# Sequence changes in a minibinder against a ricin B lectin domain-containing protein

The target is a ricin B lectin domain-containing protein from *Cutaneotrichosporon*.

Target sequence: MYIPSWATQALALLSALSPVTRAPQRTWHLLGQDGDGKTCYLAVDKIERGAKAKLAVVDGDAPPADDGVWAVQPVSGAWLWKLFVPDTNLCLRSHLATESGRIRTVELAECDATLPGAADTWELDWLDDTRTHASFILLDDTRFRLSFKDHTVGAVRHVKGWEKDFEVRKAAWGDLESEGA

Starting minibinder sequence: MRRRRRAIRRLFRRDFAAGKRLLLKLAKDKGYSSPRQQRILDRLENLKGKPEEREAYIEFKLRLFLDD

Predicted complex (target, then binder):
């Protein structure tokens, strides 16, 4: 798709607000289920640029582990959000729009403080009235949503078997309590 | 799709209430529940003092509902 004036306007609005200038106020776990119905959470293998997102299985009755904590920061107007590893400048980013496939790799990348930051910016779409289930729609291309199938995570456009509904739970980080939605 | 989105954006500028009704109809056609439709209205109201951001939000939703 083109880089239209609306995308330029959205990116300009995002760049006017530093993405991470303060300690994170919202830290969440994002939960789903794998192919066997086990509870899983969005995680990364390593806290480094290029690390791929995945679903990790919850260990028994324990809460999701620290590798599944996401700082969630709204941008101006509170309808666009970045998802980043707490205390880092690493955001969850889809591969760029030049890929032709319906499944784009999602990985950690340095948060884009300037234009174009559309690939690491998502609209938070609450799916229920109590704001406990959310979908994340890619700003770069609204046909793509953060999605999962079994333990694989991607930005996905209408592919059978991929789920886009994440259960949102507050996550503890250090000694700070997380804010809710 | 670009022409349809542009026409709807022009409608918002001429008659915002009519634009809102059309946007909600698109949301309803996509299966949005009444509470989800209300969240769209609430967002539009909260952006009342930020016209450039509101226009960007409207375009984003139009793309979501029309470009599917």

All structures here are modelled, and every statement about binding rests on a score computed from a predicted interface, not on a measurement.

## p.Arg5Val + p.Arg39Lys

Arg5, on binder helix 1, has no steady target contact. Arg39, on helix 3, lies against target Trp126, hydrogen-bonds to the backbone of Trp126 and Asp128, and forms a salt bridge with Asp129, though target Arg131 places a like charge nearby. Following these mutations, the target is predicted to be bound worse than by the working design, which stays as it was. The model gives no reliable placement for either new side chain. Lysine keeps the positive charge at 39, so the contacts do not explain the drop.

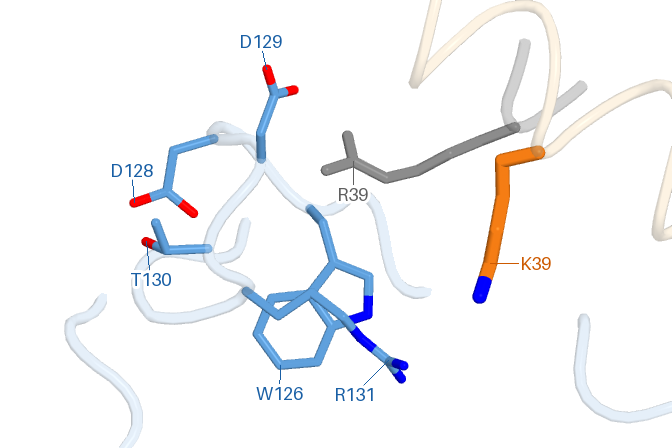
Close-up of p.Arg39Lys, with the old side chain in gray, the new one in orange and target residues Trp126, Asp128, Asp129, Thr130 and Arg131 in blue. The close-ups each come from a single predicted structure, whose polar contacts are dashed; the text follows the consensus of the predictions, so the two can differ.

## p.Tyr32Trp + p.Arg36Gln + p.Arg43Gln + p.Glu53Ile

Tyr32, in a loop, lightly meets target Asp125, and Arg36 on helix 3 forms a salt bridge with the same residue. Arg43, also on helix 3, lies against target Trp79 and hydrogen-bonds to the backbone of Gly77 and Ala78. Glu53, on helix 4, hydrogen-bonds to Ser76, Trp79 and the backbone of Gly77. With all four mutations, the interface with the target is predicted to become weaker, and the working design is retained. None of the new side chains has a dependable modelled position. Losing the charge that pairs with Asp125 may contribute, but the four effects cannot be separated.

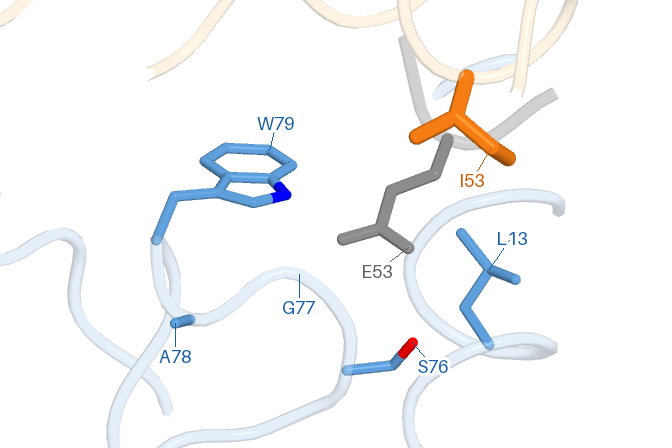
Close-up of p.Glu53Ile, the variant laid onto the earlier design's pose, with target residues Leu13, Ser76, Gly77, Ala78 and Trp79.

## p.Leu24Ile + p.Arg39Asn + p.Arg43Asn + p.Asp68Asn

Leu24, on helix 2, has no steady target contact. Arg39 and Arg43 make the contacts already described, and Asp68, in the C-terminal loop, lightly meets target Arg143 and His158. This variant is predicted to bind the target just like the working design, so nothing is carried forward. Asn39 and Asn43 keep only slight contacts near their old partners, Asn68 brushes Thr142 and Arg143, and Ile24 remains uninvolved. The contacts shrink while the prediction holds, a mismatch the model does not explain.

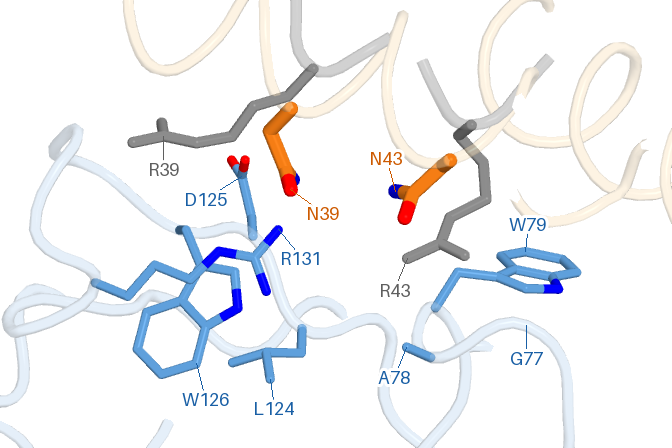
Close-up of p.Arg39Asn and p.Arg43Asn, with target residues Gly77, Ala78, Trp79, Leu124, Asp125, Trp126 and Arg131.

## p.Arg5Met + p.Glu53Trp + p.Leu64Val + p.Asp68Gln

Arg5 is again a position without steady contact. Glu53 holds its hydrogen bonds around target Ser76, Gly77 and Trp79, Leu64 on helix 4 rests against Ile137 and Thr142, and Asp68 lightly meets Arg143 and His158. The variant's affinity for the target is estimated to be lower than that of the working design, which remains in place. No mutated side chain is placed with confidence. Tryptophan cannot supply glutamate's negative charge at 53, a possible cost, but this variant does not isolate it.

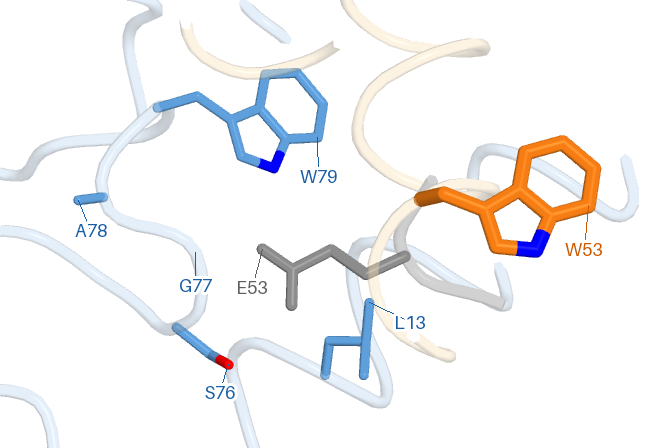
Close-up of p.Glu53Trp, the variant laid onto the earlier design's pose, with target residues Leu13, Ser76, Gly77, Ala78 and Trp79.

## p.Arg36Lys + p.Glu53Gly + p.Glu59Asp + p.Phe60Gln

Arg36 pairs with target Asp125 and Glu53 with the Ser76–Trp79 stretch, while Glu59, on helix 4, has no steady contact. Phe60, on the same helix, lies against target Trp79, Glu123, Ile137, Leu139 and Thr142. Following these mutations, the target is predicted to be bound worse than by the working design, and none of them is kept. The new side chains lack a trustworthy pose. Replacing an aromatic ring with a polar chain among these largely hydrophobic neighbors is a likely contributor, though not a proven one.

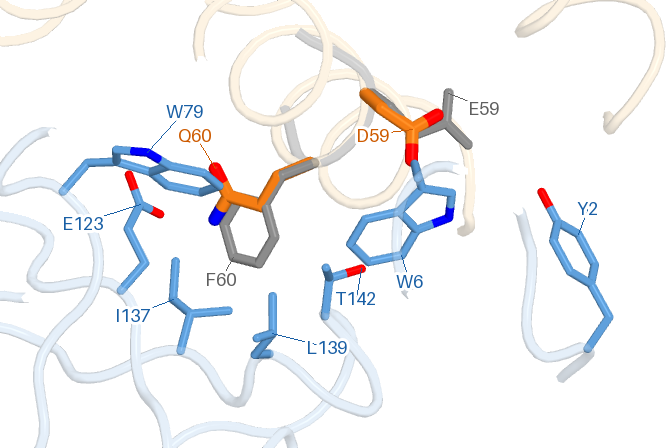
Close-up of p.Phe60Gln and p.Glu59Asp, the variant laid onto the earlier design's pose, with target residues Tyr2, Trp6, Trp79, Glu123, Ile137, Leu139 and Thr142.

## p.Arg39Asn + p.Ala56Met

Arg39 has its contacts with target Trp126, Asp128 and Asp129. Ala56, on helix 4, is small and only lightly meets Trp6 and Trp79. With both mutations, the interface with the target is predicted to become stronger, and this variant becomes the working design. Asn39 has no steady contact, while Met56 now lies against Trp79. The unchanged Arg43 gains a salt bridge with Glu123 and a hydrogen bond to the backbone of Leu124, giving up its bond to the backbone of Gly77. The larger hydrophobic side chain at 56 plausibly helps, but the pair was not split.

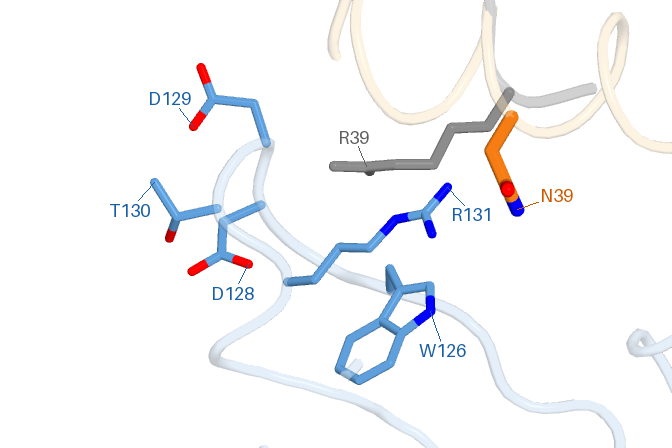
Close-up of p.Arg39Asn, with target residues Trp126, Asp128, Asp129, Thr130 and Arg131.

## p.Asp67Glu + p.Asp68Thr

Both residues sit in the C-terminal loop. Asp67 has no steady contact, and Asp68 hydrogen-bonds to target His158. This variant is predicted to bind the target just like the working design, which continues unchanged. Glu67 grazes Thr142 and Arg143, Thr68 keeps only a light contact with His158, and Met56 also reaches Pro116. The small gains and losses may offset each other at this edge.

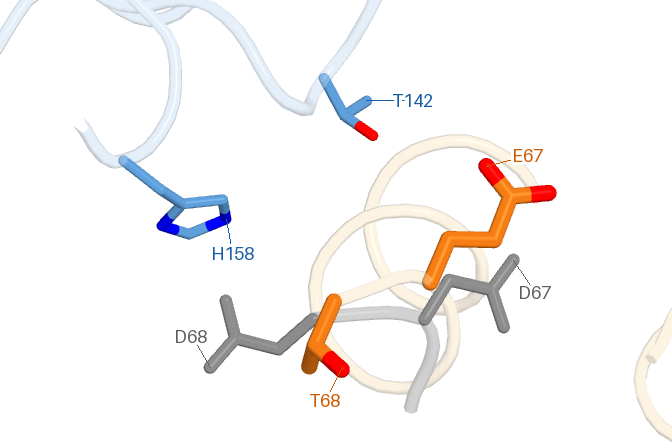
Close-up of p.Asp68Thr and p.Asp67Glu, with target residues Thr142 and His158.

## p.Phe60His

Phe60 lies against target Trp79, Glu123, Ile137, Leu139 and Thr142. The variant's affinity for the target is estimated to be lower than that of the working design, so Phe60 stays. His60 keeps most of these contacts and adds a hydrogen bond to Glu123, but loses Ile137; binder Arg36 also comes near the like-charged target Arg145. In this background, the new hydrogen bond probably does not repay the lost hydrophobic contact.

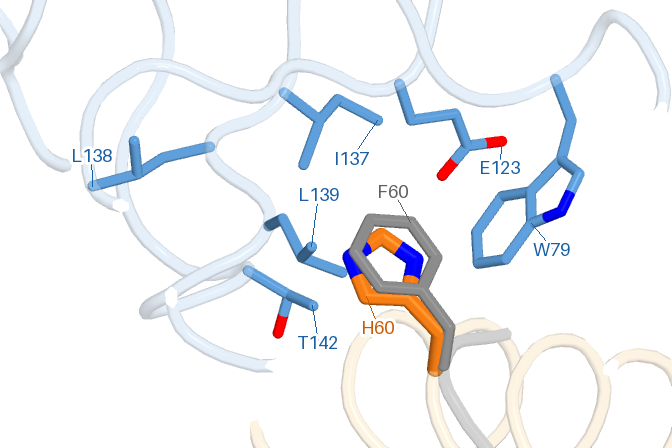
Close-up of p.Phe60His, with target residues Trp79, Glu123, Ile137, Leu138, Leu139 and Thr142.

## p.Leu64Val

Leu64, on helix 4, rests against target Ile137 and Thr142. Following this mutation, the target is predicted to be bound far better than by the working design, and Val64 is carried forward. Valine meets the same two residues, so the contacts do not account for the large gain. A smaller hydrophobic side chain may simply fit better here.

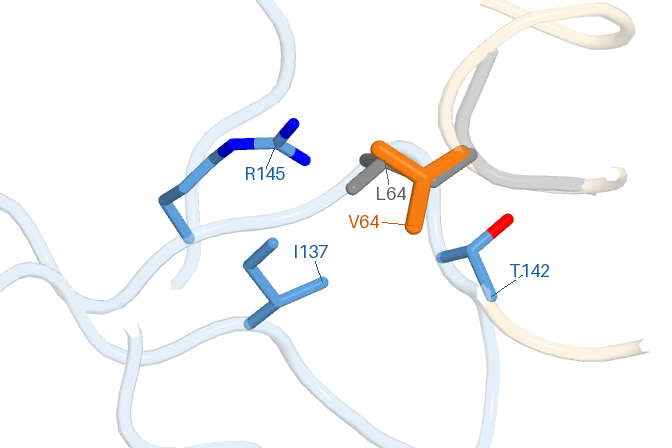
Close-up of p.Leu64Val, the old binder laid onto the new pose, with target residues Ile137, Thr142 and Arg145.

## p.Arg43Lys + p.Met56Trp

Arg43 now lies against target Trp79, forms a salt bridge with Glu123 and hydrogen-bonds to the backbone of Leu124. Met56 touches Gln9, Ala10, Leu13, Trp79 and Leu139. With these mutations, the interface with the target is predicted to become neither stronger nor weaker, and the working design stands. Lys43 reproduces all of arginine's contacts. Trp56 keeps Trp79 and Leu139 and adds Leu80 and Pro116, consistent with a preference for positive charge at 43 and a large hydrophobic side chain at 56.

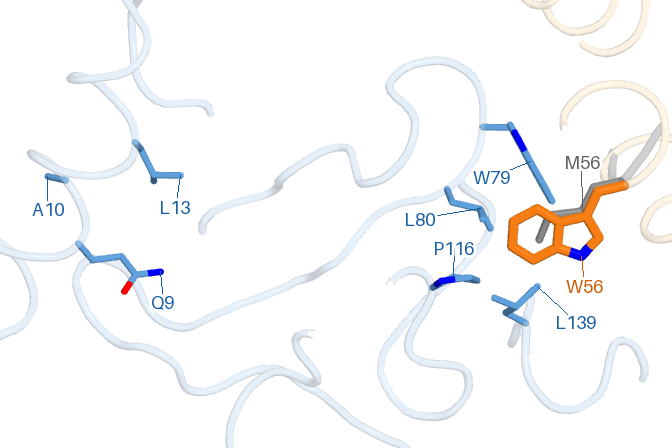
Close-up of p.Met56Trp, with target residues Gln9, Ala10, Leu13, Trp79, Leu80, Pro116 and Leu139.

## p.Arg43Asn

This mutation tests Arg43 alone, with its contacts to target Trp79, Glu123 and Leu124. The variant is predicted to bind the target more loosely than the working design, which keeps Arg43. Asn43 only grazes Trp79 and Glu123. Being shorter and uncharged, it cannot maintain the salt bridge, the likely reason for the loss. In the starting design, where the same mutation came with others at no predicted cost, that salt bridge was absent.

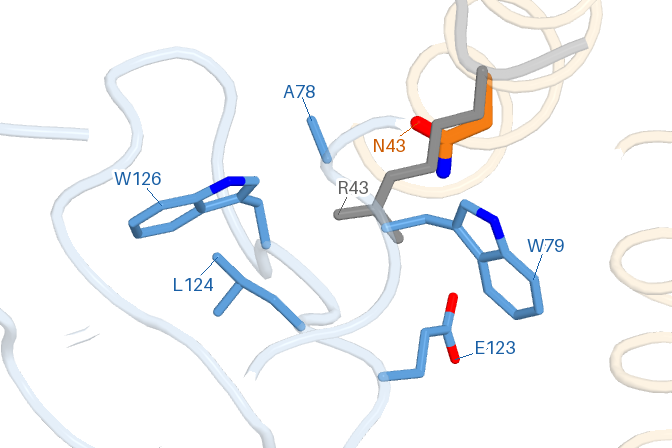
Close-up of p.Arg43Asn, with target residues Ala78, Trp79, Glu123, Leu124 and Trp126.

## p.Lys50Ser

Lys50, in the loop between helices 3 and 4, makes only a slight contact with target Gly77. The variant's affinity for the target is estimated to be close to that of the working design, and Lys50 remains. Ser50 has no steady contact, which suggests that the lysine contributes little.

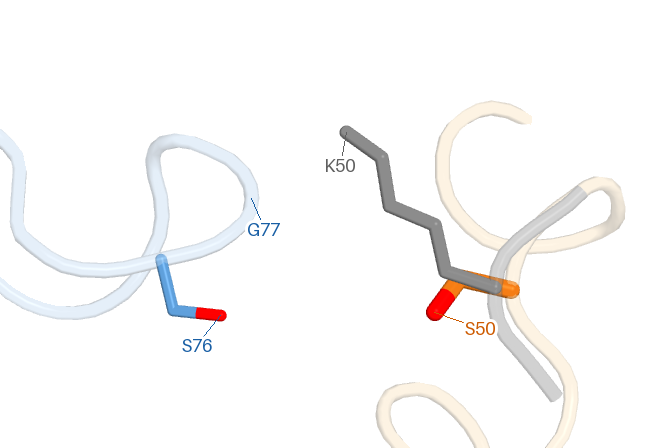
Close-up of p.Lys50Ser, with target residues Ser76 and Gly77.

## p.Arg43Val + p.Glu52Lys + p.Tyr57Met + p.Arg63Leu

Arg43 holds its salt bridge with target Glu123. On helix 4, Glu52 lightly meets Gln9, Tyr57 lies against Trp79, and Arg63 lies against Thr142. Following these mutations, the target is predicted to be bound far worse than by the working design, and all four are dropped. No new side chain is confidently positioned. Valine removes the charge facing Glu123, a probable part of the loss, but the other shares are unknown.

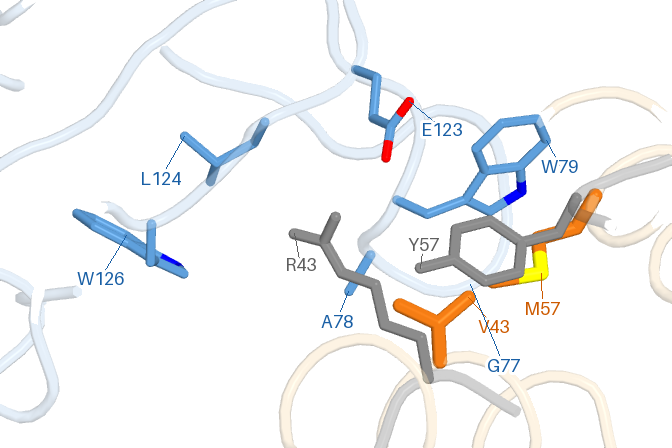
Close-up of p.Arg43Val and p.Tyr57Met, with target residues Gly77, Ala78, Trp79, Glu123, Leu124 and Trp126.

## p.Arg43Asn + p.Met56Arg

Arg43 pairs with target Glu123, and Met56 lies among Gln9, Ala10, Leu13, Trp79 and Leu139. With both mutations, the interface with the target is predicted to become far weaker, and the working design is unchanged. Asn43 and Arg56 retain only slight contacts, and binder Asp68 loses its contact with His158. The drop is larger than for p.Arg43Asn alone, so a charged side chain at 56 probably adds its own cost.

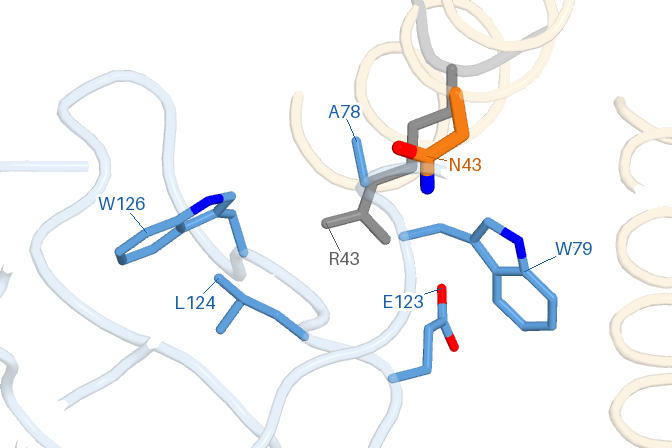
Close-up of p.Arg43Asn, with target residues Ala78, Trp79, Glu123, Leu124 and Trp126.

## p.Phe60Ala

Phe60 again spans target Trp79, Glu123, Ile137, Leu139 and Thr142. The variant is predicted to bind the target far more loosely than the working design, which keeps the phenylalanine. Ala60 has no reliable modelled placement. With a single mutation, the loss traces to this position, most likely because alanine is too small to replace the ring's contacts.

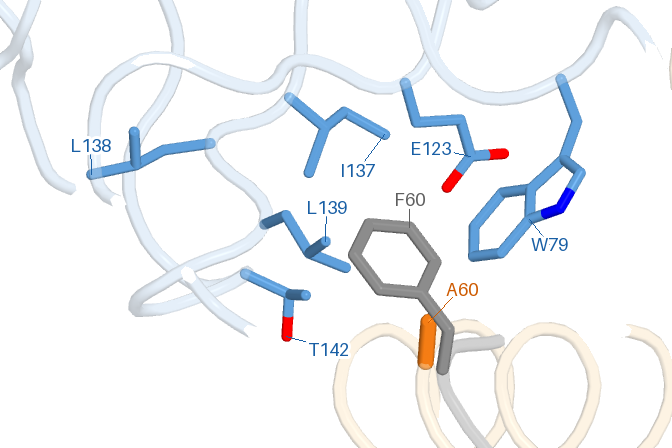
Close-up of p.Phe60Ala, with target residues Trp79, Glu123, Ile137, Leu138, Leu139 and Thr142.

## p.Pro35Ala + p.Gln38Arg + p.Leu41Thr + p.Phe60His

On helix 3, Pro35 lies against target Asp128 and Asp129, while Gln38 and Leu41 have no steady contact. Phe60 has the contacts just described. The variant's affinity for the target is estimated to be higher than that of the working design, and all four mutations are carried forward. Arg38 forms a salt bridge with Asp129, Ala35 keeps Asp128, and Thr41 stays uninvolved. His60 keeps Trp79 and Glu123, hydrogen-bonding to the latter, but loses Ile137, Leu139 and Thr142. The new charge pair at 38 plausibly helps; p.Phe60His alone was unfavorable in an earlier background, and its share here is unresolved.

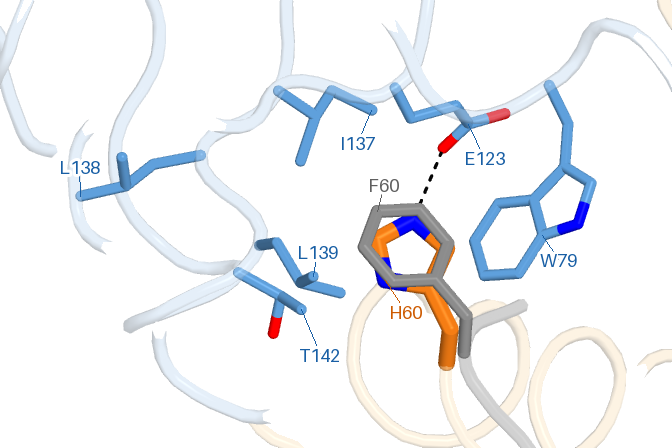
Close-up of p.Phe60His, with target residues Trp79, Glu123, Ile137, Leu138, Leu139 and Thr142.

## The final design

This last variant is the best design overall, predicted to bind far better than the starting one.

Final minibinder sequence: MRRRRRAIRRLFRRDFAAGKRLLLKLAKDKGYSSARQRNITDRLENLKGKPEEREMYIEHKLRVFLDD

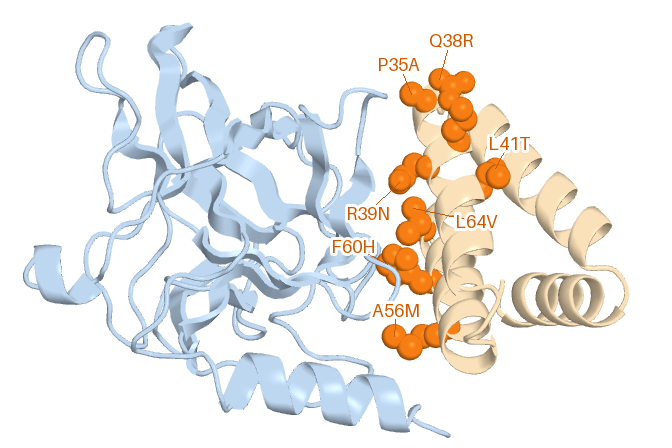
The whole final complex, with the target in pale blue, the binder in pale orange and the side chains that differ from the start as orange spheres.

## What this target wants from a binder

The predictions favor a binder that covers target Trp79 and places positive charge opposite the target's acidic residues. Position 43 should carry arginine or lysine, able to reach Glu123; once that salt bridge exists, asparagine is unfavorable. Arg36 facing Asp125 and Arg38 facing Asp129 follow the same logic, though neither was tested alone. Arg39 appears dispensable.

Position 56 suits a large hydrophobic side chain, methionine or tryptophan, and arginine there is best avoided. Position 60 needs an aromatic ring: alanine is strongly disfavored, while histidine is acceptable only in the final combination. Valine is clearly preferred at 64, for reasons the contacts leave open. Glu53 and Tyr57 both meet Trp79 and are prudent to keep, although their replacements were tried only alongside other mutations. Lys50 and the C-terminal loop tolerate the modest changes tested in isolation or together, so they offer little leverage.